Student: The target is the lysozyme inhibitor LprI-like N-terminal domain-containing protein from Legionella shakespearei.

Target sequence: MRLNCKNKPLIKLLILLFSIMATSNAMSVGGDTRLYELNYVDKKLNNVYKKILKKLPFESRRKLIKSQRQWIVFRDLDCAWAFSAEPVDCLIERTDKRAKELENTTFFDLKGEYISIK

Starting minibinder: QKPSPEELFMALIRYAGLGANPDRFEIIKEVHKEELSKPEVKEQIKELLKKTPKEIIKKYFGVDKEIAKKAILDFLDKVDE

Predicted structure:
Amino acid sequence: MRLNCKNKPLIKLLILLFSIMATSNAMSVGGDTRLYELNYVDKKLNNVYKKILKKLPFESRRKLIKSQRQWIVFRDLDCAWAFSAEPVDCLIERTDKRAKELENTTFFDLKGEYISIK
Amino acid sequence: QKPSPEELFMALIRYAGLGANPDRFEIIKEVHKEELSKPEVKEQIKELLKKTPKEIIKKYFGVDKEIAKKAILDFLDKVDE
Repeated sequence: MRLNCKNKPLIKLLILLFSIMATSNAMSVGGDTRLYELNYVDKKLNNVYKKILKKLPFESRRKLIKSQRQWIVFRDLDCAWAFSAEPVDCLIERTDKRAKELENTTFFDLKGEYISIK
Repeated sequence: QKPSPEELFMALIRYAGLGANPDRFEIIKEVHKEELSKPEVKEQIKELLKKTPKEIIKKYFGVDKEIAKKAILDFLDKVDE
């Protein structure tokens, strides 16, 4: 294959694909944006979760803490068995869906009013 | 720190043939809007869409080039909105 200036963007892409394939056994790092996307959805979920905790009475707060801990375990296990080749995609999708689910959940707050964070 | 245009192309093309997962394009927009809004980045992504052979796109991403191209061009037109 001859290399020339017209193919610079394609050559850069091929080099990037090569480096990703070379590191597939070690983890999908370098040249892949998905770690940024995972960090974003993790922060999104954590922010929604903390906002809800602040508004909950004590017993409901304890229940949400327990529920969220079990949900994290479930997410990690579920992404590991079914998506072992690309678990990061599963983690991003499930975490984003959970953040949206919590954001839309209605609950009784400290004043006894039925609200949502949304 | 900042993703390259090639990295952003890969982020988009990976999910461009999967109409069943539009939520991923939304996340990509939210995370990478600053870079994706730059005209020079958009132009480089468009050049990659034009110049990358369909066989390469199919081999590495498992998607049809023409479907992916339509999805990515539509996304780039709307990313600033």

Tutor: Every structure and outcome here is a computed prediction, with no experiment to confirm it.

Student: The binder's Gln1, in a loop, makes a backbone hydrogen bond to target Tyr36. How does Gln1→Asn look for binding?

Tutor: Unremarkable, with predicted binding about the same. Asn1 keeps that bond, which presumably depends little on side-chain length. The starting design remains the current lead.

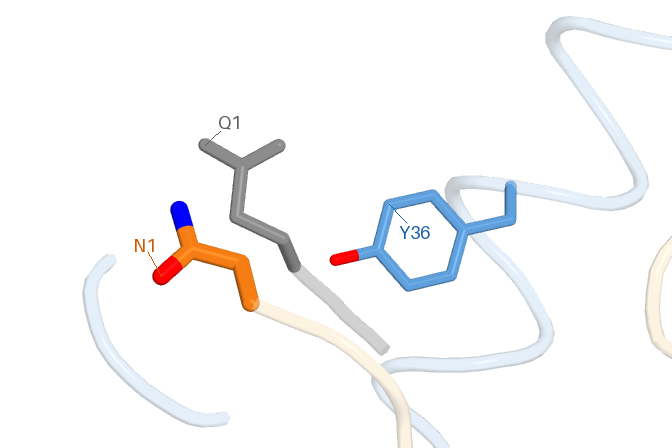
Gln1→Asn beside target Tyr36, with the old side chain gray, the new one orange and target residues blue. Dashes in these pictures mark polar contacts in a single prediction; the description keeps to bonds found in a majority of the models.

Student: Ala11, in the binder's first helix, rests against target Thr33. Does Ala11→Lys disrupt association?

Tutor: Yes, predicted association is severely disrupted. The mutant cannot be placed reliably, but a long, charged side chain may not fit where a methyl group sat.

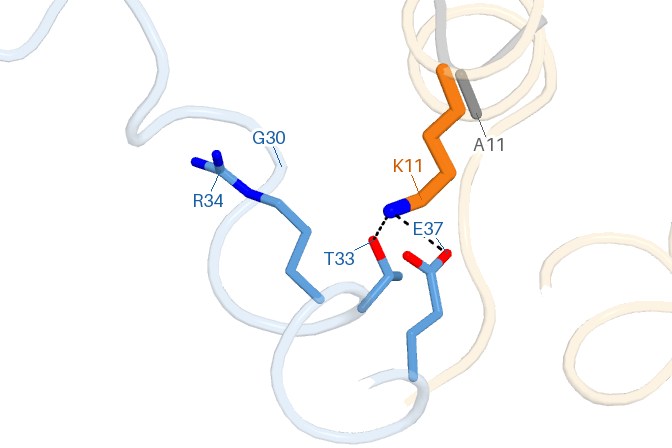
Ala11→Lys near target Thr33, Arg34 and Glu37.

Student: Back to Gln1 and its backbone bond to target Tyr36. True or false: Gln1→Trp strengthens binding.

Tutor: True, predicted binding improves. Trp1 lies against Tyr36 in place of the hydrogen bond, while binder Ala11 loses its packing with target Thr33. The broad indole probably buries more of the tyrosine ring. This mutant becomes the current lead.

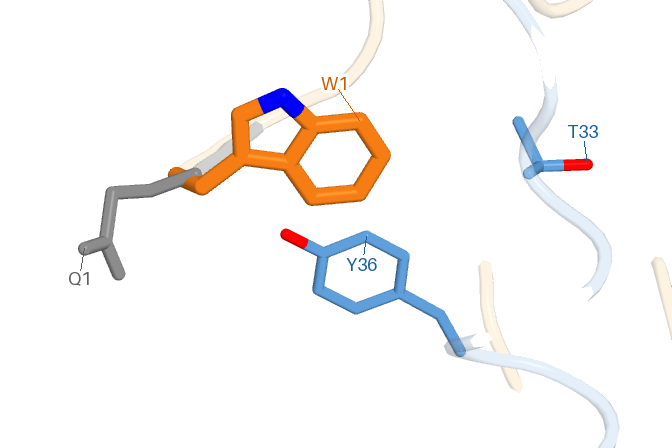
Gln1→Trp with target Thr33 and Tyr36.

Student: The binder's Arg24, in helix 2, forms a salt bridge and a backbone hydrogen bond with target Asp89 and touches Ile92. Its Leu48, in helix 3, touches target Pro9. Is Arg24→Ile/Leu48→Met a poorer binder than the current lead?

Tutor: Yes, it is predicted to be far poorer, with no dependable placement. Isoleucine cannot form the salt bridge, a plausible cause, although either replacement could contribute.

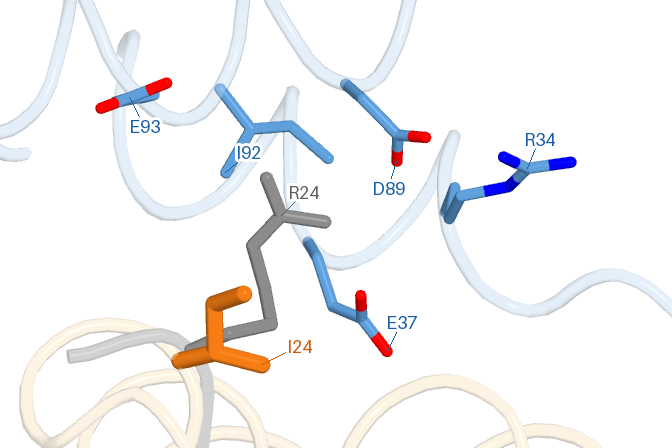
Arg24→Ile, overlaid on the earlier pose, near target Glu37, Asp89 and Ile92.

Student: The binder's Glu7, in helix 1, touches target Gly31 and hydrogen-bonds to its backbone. Is Glu7→Thr favourable or unfavourable for binding?

Tutor: Unfavourable, as modelled. Thr7 only grazes target Thr33 and is probably too short to reach Gly31. Binder Tyr15 also switches from target Asp89 to Glu37, and binder Arg14 stops packing against target Arg34.

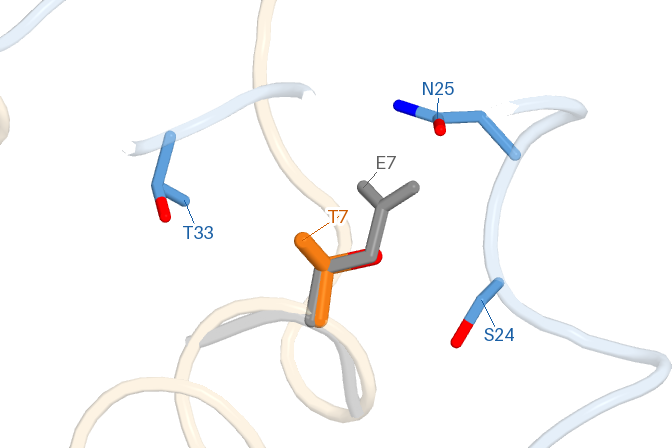
Glu7→Thr near target Ser24, Asn25 and Thr33, with the old binder overlaid on the new pose.

Student: In the binder's helix 2, Arg24 pairs with target Asp89, and Glu30 leans on target Tyr40. How does Arg24→Trp/Glu30→Phe look?

Tutor: Poor; predicted binding deteriorates sharply, and the complex is uncertain. Lost charge pairing or added aromatic bulk could be responsible.

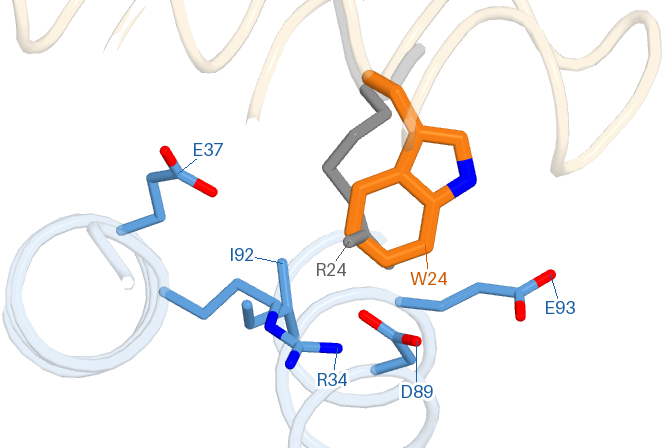
Arg24→Trp, overlaid on the earlier pose, near target Glu37, Asp89 and Ile92.

Student: The binder's loop residue Pro3 brushes target Thr33, and its Arg14, in helix 1, lies against the like-charged target Arg34. Does Pro3→Leu/Arg14→Ile disrupt association?

Tutor: Yes, greatly, according to the prediction, and no trustworthy arrangement emerges. Any relief from charge repulsion may be outweighed by losing arginine's reach or proline's rigidity.

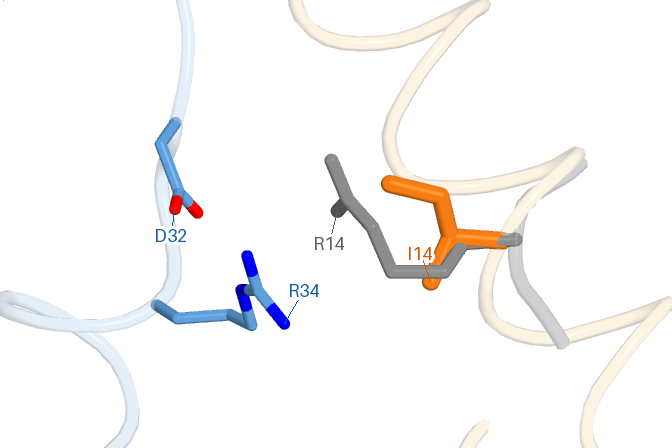
Arg14→Ile, overlaid on the earlier pose, near target Asp32 and Arg34.

Student: Binder Glu30 touches target Tyr40, and binder Lys51, in helix 3, hydrogen-bonds to the backbone of target Lys6. True or false: Glu30→Asn/Lys51→His strengthens binding.

Tutor: True, predicted binding improves greatly. Asn30 keeps the Tyr40 contact and adds a hydrogen bond, while His51 has no lasting partner. Binder Arg14 gains a salt bridge with target Asp32, and binder Tyr15 lets go of target Asp89. The new polar pairings may explain the gain, but neither replacement can be credited alone. Both join Trp1 in the current lead.

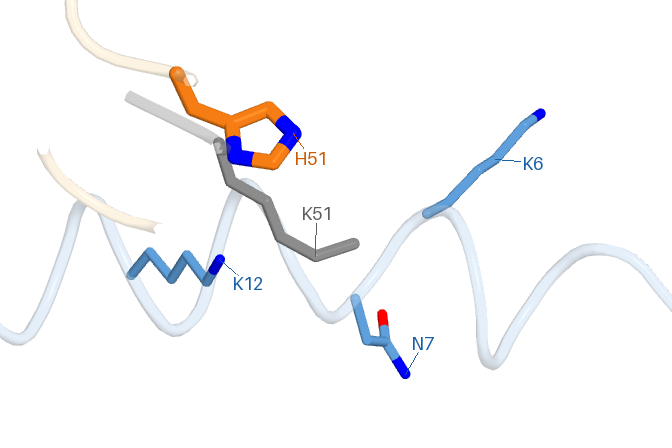
Lys51→His with target Lys6, Asn7 and Lys12.

Student: Binder Ala11 now just skims target Thr33 and Glu37. Is Ala11→Ile a poorer binder than the current lead?

Tutor: Yes, far poorer in the prediction. Ile11 and binder Glu7 both settle against Thr33, but binder His32 loses its contact there. As with lysine, the larger side chain may crowd a tight spot.

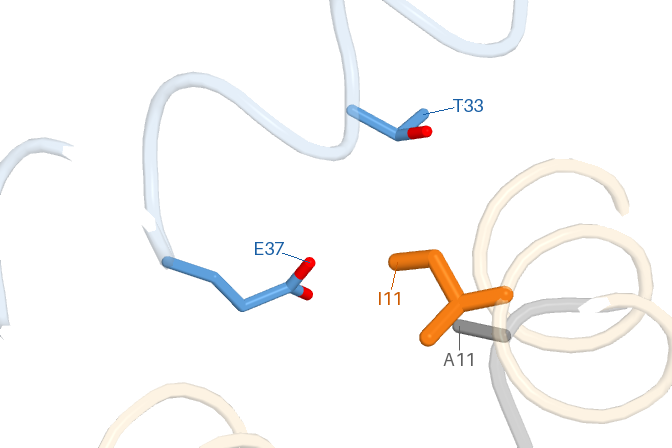
Ala11→Ile with target Thr33 and Glu37.

Student: Binder Glu7 touches target Gly31, and binder Arg24 now bridges target Glu37 and Asp89 while touching Ile92. State whether Glu7→Gln/Arg24→Trp is favourable or unfavourable.

Tutor: Strongly unfavourable for predicted binding, with the binder's position unresolved. I suspect the loss of both salt bridges, though Gln7 may share the blame.

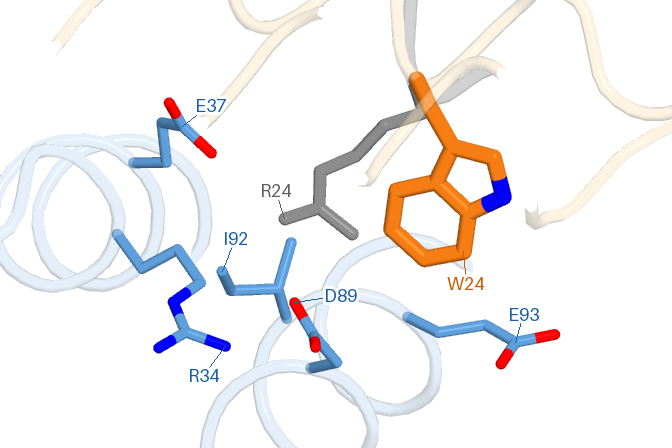
Arg24→Trp, superimposed on the earlier pose, with target Glu37, Asp89 and Ile92.

Student: Ile27, in the binder's helix 2, nestles among target Glu37, Tyr40, Val41 and Asp96. How does Ile27→Arg look?

Tutor: Poor; computed binding falls steeply, and no reliable complex appears. Despite the acids nearby, this site probably needs compact hydrophobic packing and cannot accommodate a long, charged side chain.

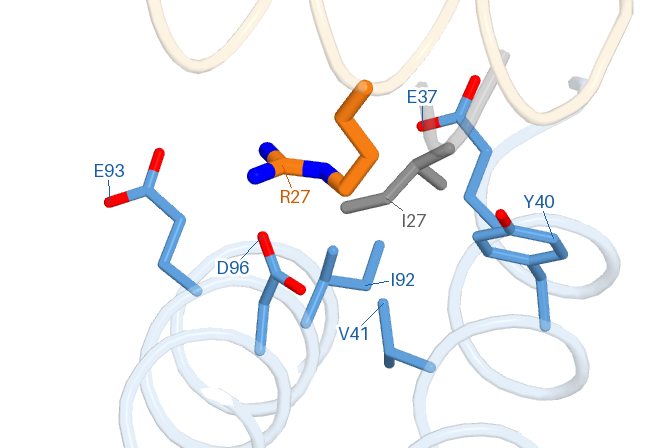
Ile27→Arg among target Glu37, Tyr40, Val41 and Asp96.

Student: Binder Trp1 rests on target Tyr36, and binder Asn30 touches and hydrogen-bonds to target Tyr40. Does Trp1→Gln/Asn30→Asp disrupt association?

Tutor: Yes, modelled association is much weaker. Gln1 returns to the backbone bond with Tyr36, and Asp30 keeps both Tyr40 interactions. Giving up tryptophan likely costs something, since it helped on its own earlier. The negative charge at position 30 may also matter, but the contacts don't show that.

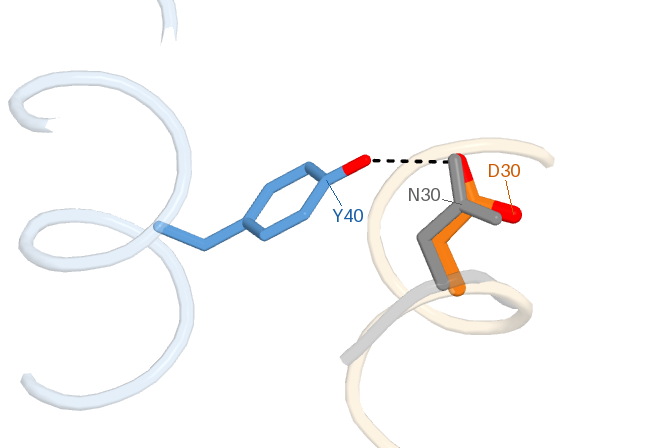
Asn30→Asp beside target Tyr40.

Student: In the binder's helix 1, Glu6 grazes target Ile15, and Ala11 skims target Thr33 and Glu37. True or false: Glu6→Ala/Ala11→Pro strengthens binding.

Tutor: False; predicted binding gets much weaker. Ala6 brushes target Leu16 and Pro11 presses on Thr33, while binder Arg14 loses its bridge to target Asp32. Proline lacks the backbone NH that helices rely on and may distort this one, though its effect isn't isolated.

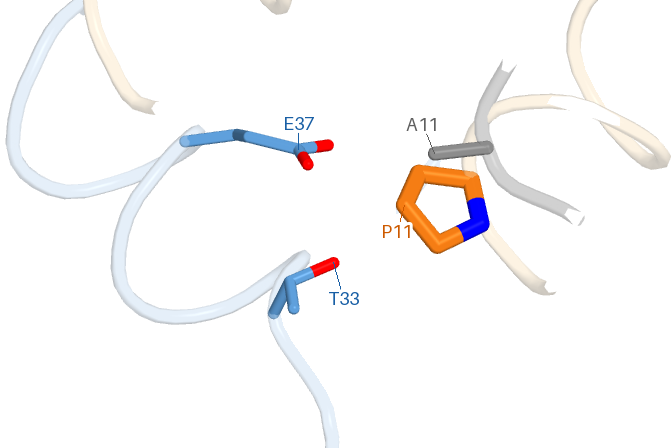
Ala11→Pro with target Thr33 and Glu37.

Student: Take binder Ile27 again, among target Glu37, Tyr40, Val41 and Asp96. Is Ile27→Met a poorer binder than the current lead?

Tutor: Yes, it is expected to be far poorer. Met27 keeps the first three contacts and trades Asp96 for target Ile92. Binder Arg24 leaves target Glu37 and Asp89 for Glu93. Hydrophobicity alone seems insufficient, and isoleucine's branched shape may keep the neighbouring salt bridges aligned.

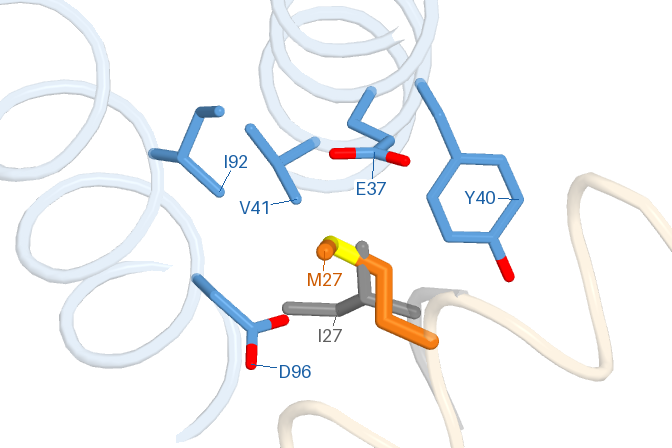
Ile27→Met among target Glu37, Tyr40, Val41, Ile92 and Asp96.

Student: Binder Glu6 grazes target Ile15. Binder Arg14 bridges target Asp32, hydrogen-bonds to Thr33 and lies against Arg34. State whether Glu6→Tyr/Arg14→Trp is favourable or unfavourable.

Tutor: Very unfavourable, as computed. The binder shifts, with Tyr6 against target Leu14 and Leu17, and Trp14 touching target Arg34 and Glu86 and hydrogen-bonding to Asp89. These contacts apparently don't repay the loss of the Asp32 bridge and of binder Arg24's bridge to target Glu37.

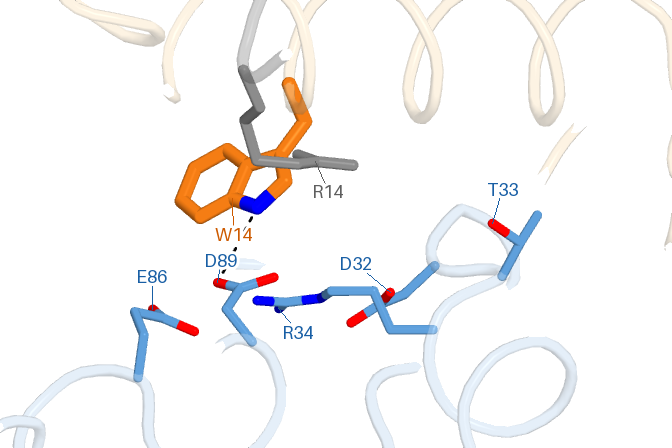
Arg14→Trp with target Asp32, Thr33, Arg34, Glu86 and Asp89.

Student: In the binder's helix 1, Met10 touches target Leu16, and Arg14 engages target Asp32, Thr33 and Arg34. How does Met10→Thr/Arg14→Gln look?

Tutor: Poor; predicted binding drops a long way. Thr10 makes no consistent contact, and Gln14 retains only Arg34. A hydrophobic contact, a salt bridge and a hydrogen bond vanish together, so either replacement could account for it.

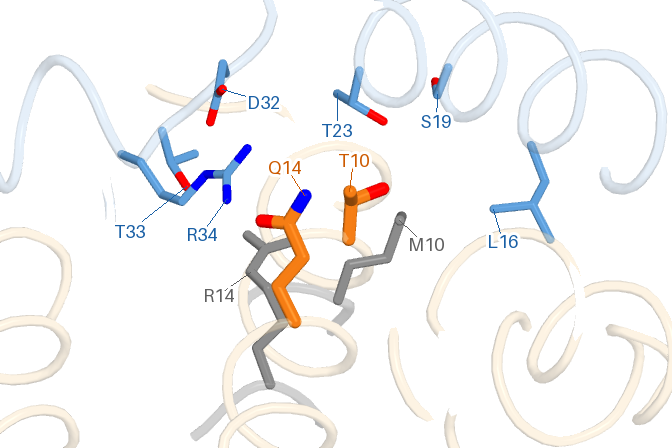
Met10→Thr/Arg14→Gln with target Leu16, Asp32, Thr33 and Arg34.

Student: On that same helix, Glu6 grazes target Ile15 and Leu18 rests against target Asp89. Does Glu6→Arg/Leu18→Lys disrupt association?

Tutor: Yes, predicted association suffers badly. Neither new side chain holds a contact, and the binder moves. Its Tyr15 regains target Asp89, but its Arg14 loses the bridge to target Asp32. The added positive charge or the lost leucine packing may unseat the helix.

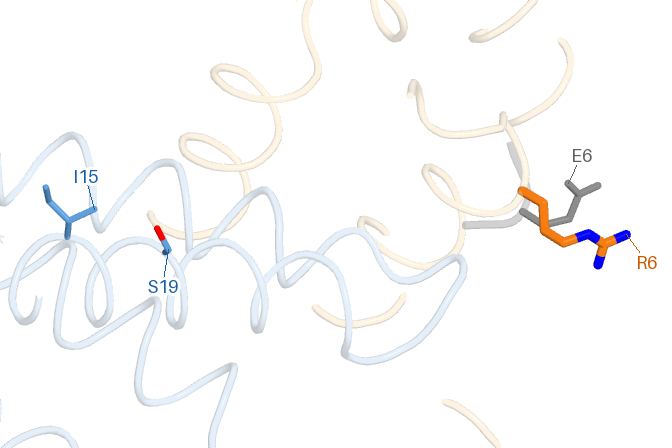
Glu6→Arg near target Ile15 and Ser19.

Student: Binder Arg24 bridges target Glu37 and Asp89 and touches Ile92. True or false: Arg24→Pro strengthens binding.

Tutor: False; predicted binding is far weaker, with no credible placement. This single replacement shows that the position matters, probably through its salt bridges, although proline could also disturb helix 2.

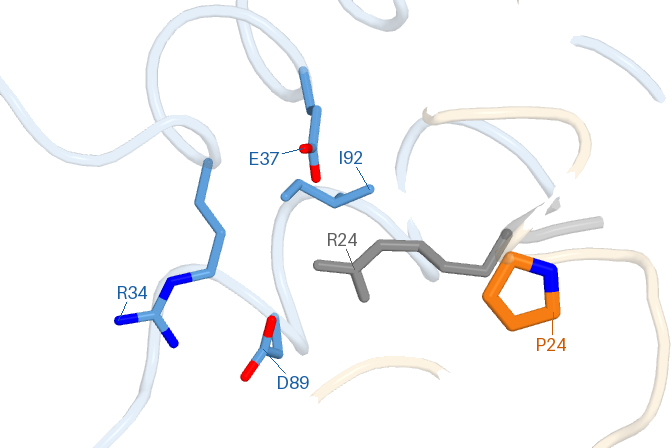
Arg24→Pro, overlaid on the earlier pose, near target Glu37, Asp89 and Ile92.

Student: Which design comes out best overall?

Tutor: The one carrying Gln1→Trp/Glu30→Asn/Lys51→His. It is predicted to bind far better than the start, with a confidently modelled interface.

Final sequence: WKPSPEELFMALIRYAGLGANPDRFEIIKNVHKEELSKPEVKEQIKELLKHTPKEIIKKYFGVDKEIAKKAILDFLDKVDE

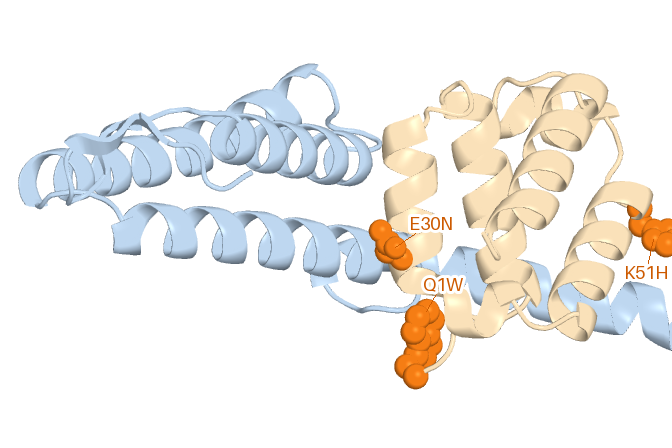
The final complex, with the target pale blue, the binder pale orange and side chains that differ from the start as orange spheres.

Student: What does this target want from a binder?

Tutor: Along the binder's helix 2, the predictions favour compact hydrophobic side chains flanked by polar partners. Ile27 and Val31 cover the target surface around Glu37 and Tyr40. Binder Arg24 bridges target Glu37 and Asp89, binder Asp23 pairs with target Lys100, and binder His32 hydrogen-bonds to target Glu37. Positions 23, 31 and 32 are never varied, so their roles rest on contacts alone.

Elsewhere on the binder, they favour a large aromatic at position 1 against target Tyr36, a small alanine at 11, and glutamate over threonine at 7. Asn30 with His51 is favoured as a pair. Met10, Arg14 and Leu18, facing target Leu16, Asp32 and Asp89 respectively, look worth keeping, though each changes only alongside another replacement.

They argue against bulk at 11, arginine or even methionine at 27, proline in the contacting helices, and giving up the salt bridges at 14 and 24, even when new contacts appear in exchange.